Side-chain swaps in a minibinder against thiamine phosphate synthase

The target is thiamine phosphate synthase from Alphaproteobacteria, an enzyme of vitamin B1 biosynthesis; the sequence shown may be one domain of it. The site is a largely hydrophobic group of strands bordered by loops and helices, and the binder is a 76-residue miniprotein. All structures and outcomes here are model predictions, and none comes from an experiment.

Target sequence: MAILPHLRRGSGVVLRDYDAGDRAAFAQKMAHMTRMHGLFLLVAGDAALAQKTGAQGLHLPQWQLLRMGRTQVGRLRAICGPGAILTAAAHDRTALRHAAYLGVDAAFISPVFSTSSHPQAVSLGPHRLARLMEATNIPVYALGGLNSQTMRRLPPGLAGCAAISGFADPLSRRAFLGNF

Starting binder: MVRPIREELAREQVEELIRQARRAGRPRLAREFERAFRRMRRNPRGLLRGLFRILRRAARRGFPARSPGMILDYRR

A model of the two together, with the target as the first chain:
Amino acid sequence: MAILPHLRRGSGVVLRDYDAGDRAAFAQKMAHMTRMHGLFLLVAGDAALAQKTGAQGLHLPQWQLLRMGRTQVGRLRAICGPGAILTAAAHDRTALRHAAYLGVDAAFISPVFSTSSHPQAVSLGPHRLARLMEATNIPVYALGGLNSQTMRRLPPGLAGCAAISGFADPLSRRAFLGNF
Amino acid sequence: MVRPIREELAREQVEELIRQARRAGRPRLAREFERAFRRMRRNPRGLLRGLFRILRRAARRGFPARSPGMILDYRR
Repeated sequence: MAILPHLRRGSGVVLRDYDAGDRAAFAQKMAHMTRMHGLFLLVAGDAALAQKTGAQGLHLPQWQLLRMGRTQVGRLRAICGPGAILTAAAHDRTALRHAAYLGVDAAFISPVFSTSSHPQAVSLGPHRLARLMEATNIPVYALGGLNSQTMRRLPPGLAGCAAISGFADPLSRRAFLGNF
Repeated sequence: MVRPIREELAREQVEELIRQARRAGRPRLAREFERAFRRMRRNPRGLLRGLFRILRRAARRGFPARSPGMILDYRR
């Protein structure tokens, strides 16, 4: 949470911590902290938790997105409320098409560039990212391997950039924070 | 119950888009963003969804929105 005070006001936070046990307590603390710093909160995977904490929306990891139909999404939206947004991880044309079918408000595409966090994953690169963006009308956030150098290679037209908290590299943190 | 975001947060994001459109020599687009924000304000419970629709429009026009940054908090 140390990065939260440094985010531009109006930025969002996605809580992806799926660990059982004390997740609810952590989510409540995150909801308090994001409100204090003028941020909005999305809770990943759990609509009831999103509603309980007063989060501004729900985030679906790709595996969950792909298992959803419109009826299930309707139930999730009813739990979260009419003002809530729905975002999803969607890394290929099939997932993006399904996200559009479900009425997802924004998509996260990753990994765009190589990362040490996921060394096995094949990164898309800026050209494949651009082609995926052309194939969808959903606002796209780029994630994966973003730093001061790679951000210059991004195609135009992204809704924004996303990062995993805990960047070890100070220059990457500065570049990310400067582009909010 | 979902807590709506405060209007000033959405305003800051849209004002940045307006400034970008003006700097790019696109005053008609800047006015389009202004009108979209005015419509969005009439539904404060849907303000965040309205903001994302404006960001979608900006993205389709090739503007790199200074959109809300997303931080995936994977650890405690």

The binder lays its third helix across target F40, I85 and P139 and pairs a C-terminal strand with the target backbone around G12, V14 and A163. Each mutant carries one swap and is compared with the baseline, the best design so far.

S67D changes a binder loop serine that hydrogen-bonds to the backbone of target A159. The mutant is level with the baseline by the score. The aspartate forms a salt bridge and a backbone hydrogen bond with target R8, so one polar contact may simply be traded for others.

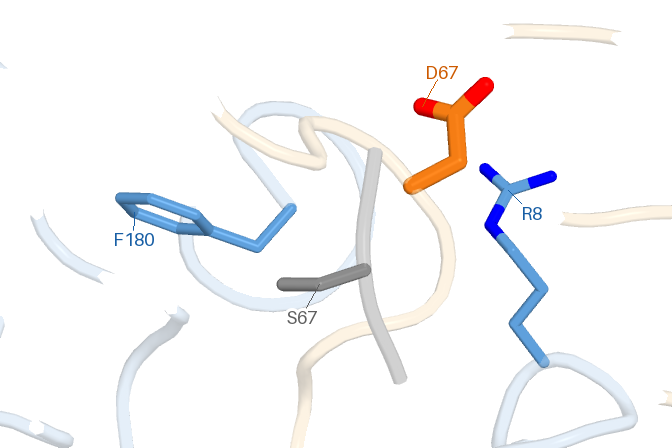
S67D near target R8 and F180, with the old side chain gray, the new one orange and target residues blue. Only one of the repeated predictions is pictured each time, with dashes for its possible hydrogen bonds; some don't hold up in repeat predictions, and the text doesn't count them.

R60H replaces an arginine of the third helix that only grazes target T136 and N137. Predicted binding is about the same. The histidine rests against N137, a peripheral contact that apparently adds little.

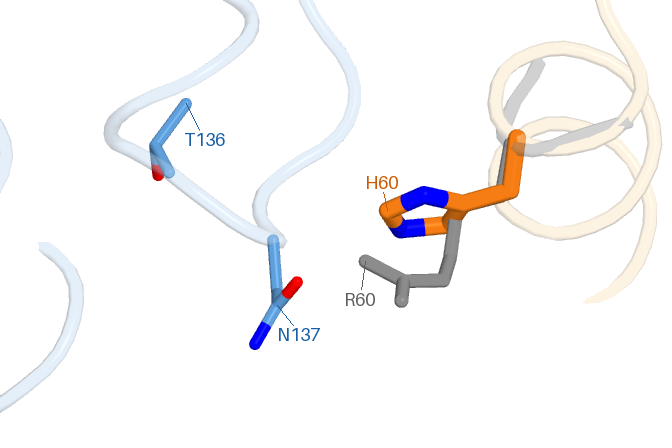
R60H beside target T136 and N137.

L48D puts a charge in the third helix, where leucine packs against target F40, Q56 and I85. This mutant is predicted to bind worse, and the model cannot place it with confidence. Burying a carboxylate against nonpolar side chains is costly, which suggests that the site needs a well-fitting hydrophobic residue.

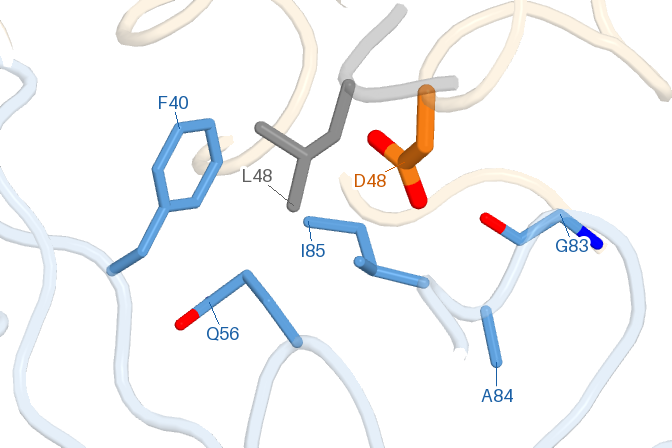
L48D with target F40, Q56, G83, A84 and I85.

G69A adds a methyl group to a binder strand glycine whose backbone hydrogen-bonds to target S11 and G12. The score is essentially unchanged. The alanine lacks those bonds and only brushes target G12, C161 and F176, so glycine seems dispensable here.

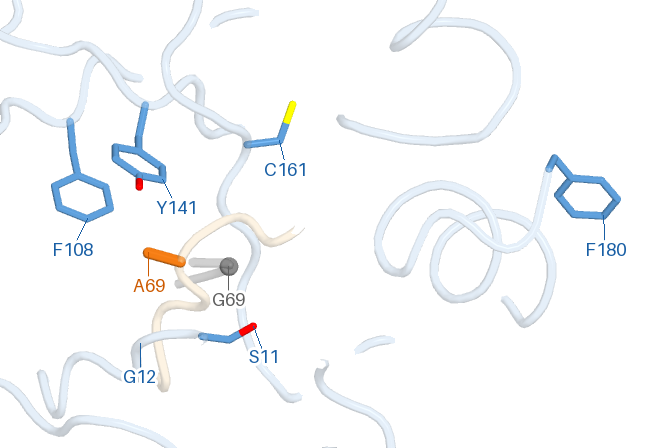
G69A among target S11, G12, F108, Y141, C161 and F180.

L72Y enlarges a strand leucine that lies against target V14, R16 and L143 and pairs with the backbone of A163 and S165. The result is a tie with the baseline. The tyrosine keeps the packing, reaches target F108 and hydrogen-bonds to R16 and H59, but loses the S165 pairing. Gains and losses may cancel.

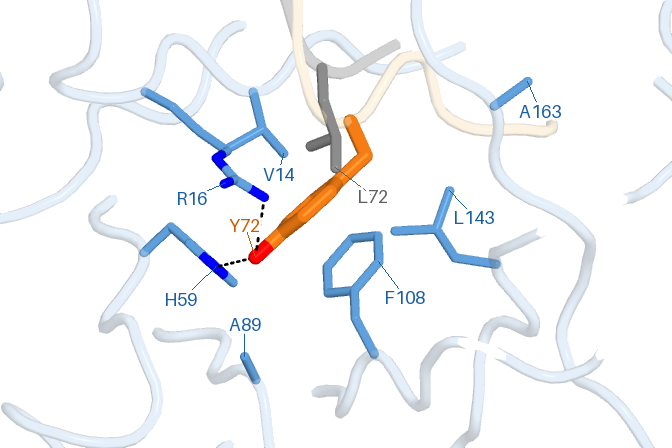
L72Y with target V14, R16, H59, F108, L143 and A163.

R76D reverses the charge of the binder's last residue, which leans on target F26. Predicted binding holds steady. The aspartate makes only glancing contact with target M1 and A2, while new salt bridges, from binder D73 to target R16 and binder R75 to target D17, may compensate.

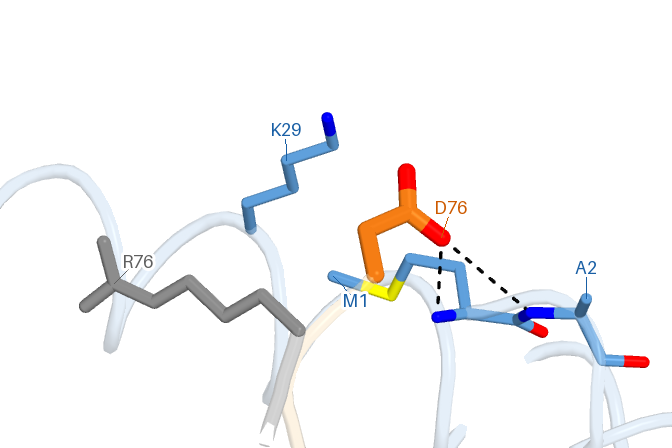
R76D near target M1, A2 and K29.

F63N alters a loop phenylalanine, just after the third helix, that has no lasting contact with the target. The mutant is superior by the score and becomes the baseline. The asparagine hardly reaches target G157, but the pose shifts: binder L55 now packs against target P139, binder A65 pairs with the backbone of G157, and binder M70 takes over from G69 in pairing with target G12. The benefit probably comes from this reseating.

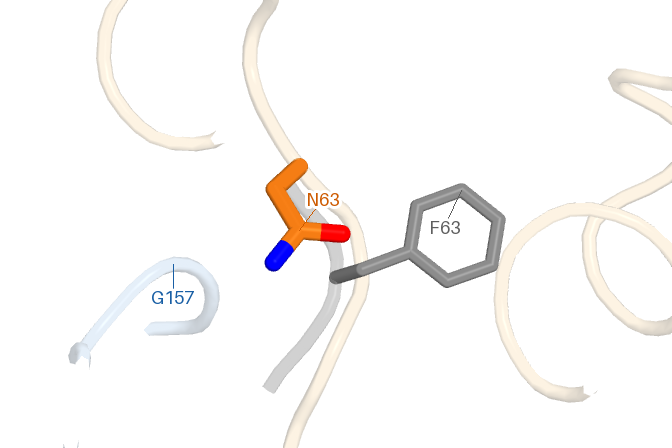
F63N beside target G157.

R57L, made on the F63N design, replaces an arginine of the third helix that also lacks a stable target contact. It is predicted to bind better and is carried forward. The leucine makes no steady contact either. Elsewhere binder R3 gains packing with target R35 and binder L9 loses it with target G10, which does not explain the gain. An effect within the arginine-rich binder itself is possible.

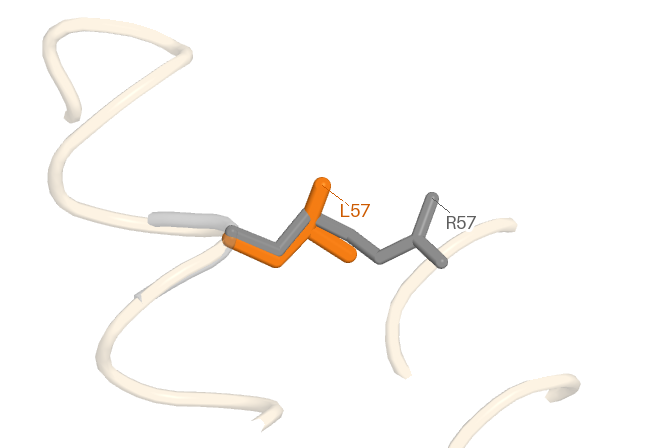
R57L, with no target residue close enough to be drawn.

L48Y puts an aromatic ring where leucine meets target F40, Q56 and I85. By the score, it is inferior to the baseline. The tyrosine touches the same residues, but the binder's N-terminus loses backbone bonds from M1 to target Q51 and from R3 to target G54. Taken with L48D, this suggests that both the size and the nonpolar character of leucine matter.

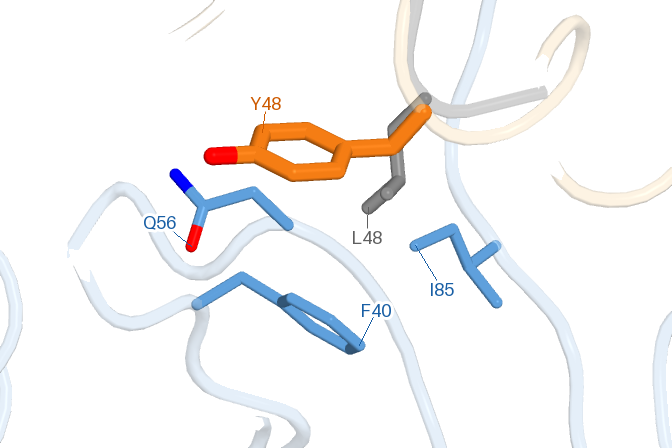
L48Y against target F40, Q56 and I85.

A59K lengthens an alanine of the third helix that only skims target N137 and G157. The mutant is predicted to bind better and joins F63N and R57L in the baseline. The lysine lies along target T136, N137 and I138 and hydrogen-bonds to the backbone of M133 and T136. Carbonyls exposed at the end of a target helix are natural partners for an amino group, and this probably outweighs the contacts lost by binder R60 and S67.

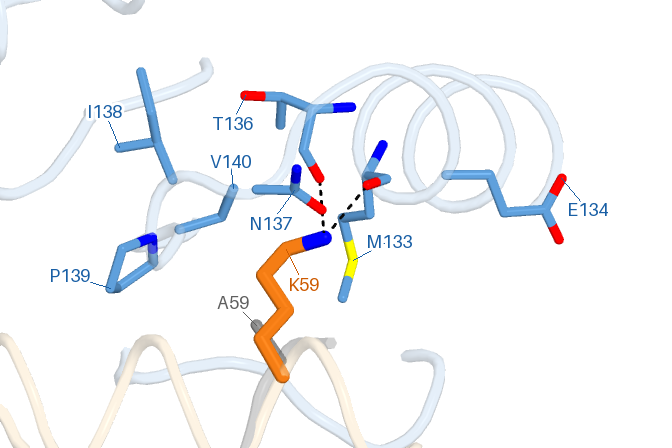
A59K with target M133, T136, N137 and I138.

R45N changes a loop arginine, just before the third helix, that makes slight contact with target G83. Predicted binding is worse. The asparagine touches G83 just as lightly, so the contacts offer no explanation.

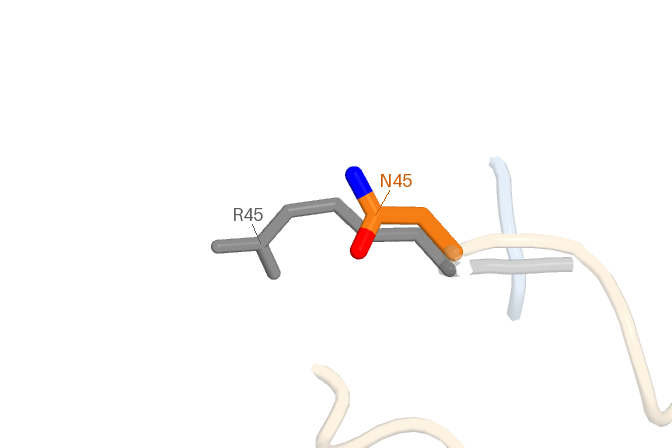
R45N, with no target residue within drawing range.

R3D reverses a charge in the binder's N-terminal loop, where arginine packs against target G54 and forms backbone hydrogen bonds with G54 and Q56. The mutant is inferior by the score. The aspartate has no steady contact, binder M1 and V2 lose their hold on target Q51 and C80, and the salt bridge from binder E12 to target R9 disappears. The arginine appears to help seat the whole N-terminal segment.

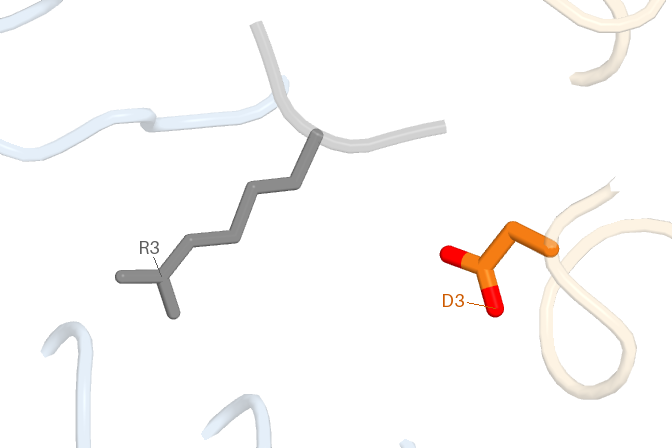
R3D, with no target residue near enough to show.

R45A trims the arginine beside target G83 to a methyl group. The score stays about level. The alanine also just brushes G83, so the arginine side chain seems unnecessary, and the R45N result may reflect something particular to asparagine, such as its effect on the loop's shape.

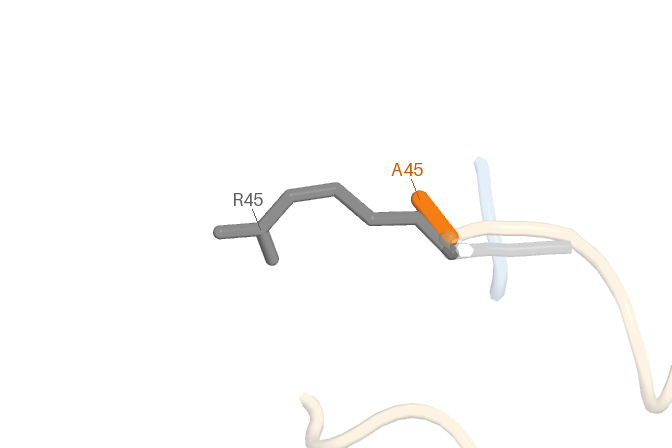
R45A, shown without target residues because none is close enough.

E12A removes a glutamate in the binder's first helix that forms a salt bridge with target R9. The design is predicted to bind worse. The alanine has no steady partner, and neighbouring binder Q13 moves its hydrogen bond from the backbone of target R9 to G10. The charge pair probably helps hold this helix against the target loop.

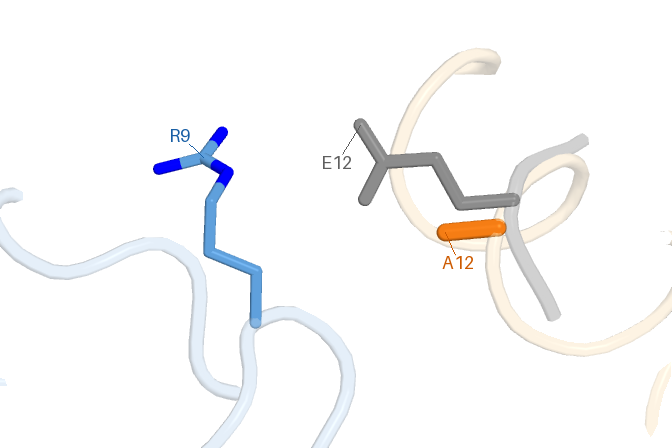
E12A beside target R9.

F52L shrinks a phenylalanine of the third helix that sits among target F40, I85, A106 and Y141. This swap is inferior by the score. The leucine keeps I85 and A106 and picks up D105 and P139, but no longer reaches the aromatic F40 and Y141, and binder M1, V2 and E12 lose contacts too. The ring is likely needed to fill this patch.

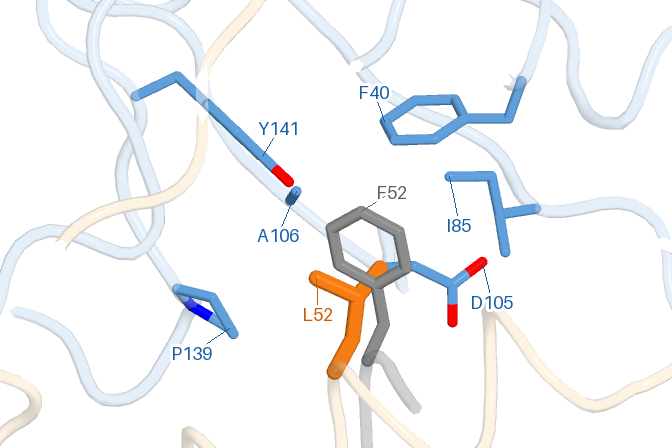
F52L with target F40, I85, D105, A106, P139 and Y141.

L72N makes the strand leucine polar. In the current baseline this leucine sits differently than at the start, packing against target I3, L7 and S165 and pairing with the backbone of G12 and V14. The mutant is predicted to bind worse. The pose shifts, the asparagine lies against target M151, and binder R76 loses its salt bridge to target D17. Since tyrosine is tolerated in the earlier pose, a large, mostly nonpolar side chain probably helps keep the strand in place.

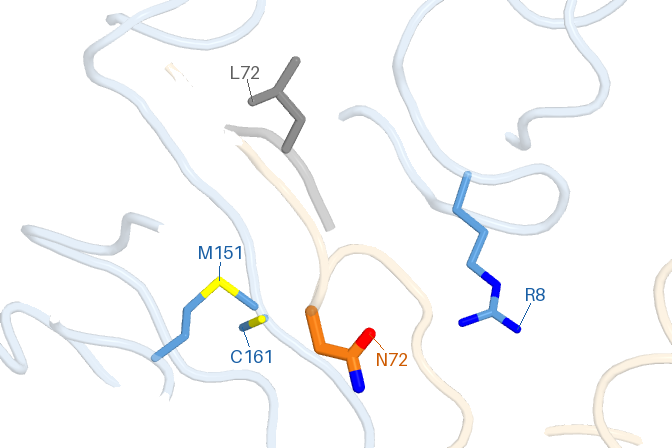
L72N with target R8, M151 and C161.

The best design is F63N+R57L+A59K. It is far superior to the start by the score, and its interface is predicted with confidence.

Final binder: MVRPIREELAREQVEELIRQARRAGRPRLAREFERAFRRMRRNPRGLLRGLFRILRLAKRRGNPARSPGMILDYRR

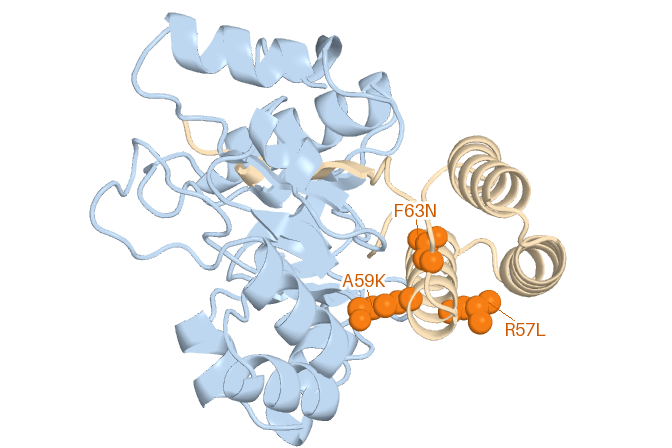
The final complex, with the target pale blue, the binder pale orange and the side chains that differ from the start as orange spheres.

Against this target, the predictions favor a hydrophobic core with leucine at binder position 48 and phenylalanine at 52, covering target F40, I85 and Y141. They also favor a strand, binder M70 to Y74, paired with the target backbone on both sides, with a bulky nonpolar side chain at 72. Around this core, binder R3 holds the N-terminus by target G54 and Q56, E12 pairs with target R9, and K59 reaches the backbone of target M133 and T136. Leucine at 57 and asparagine at 63 are favored despite little or no direct contact, while positions 60, 67, 69 and 76 tolerate the swaps tried in the starting design. The predictions disfavor a charge or a large ring at 48, a smaller side chain at 52, aspartate at 3, loss of the acid at 12, and asparagine at 45 or 72.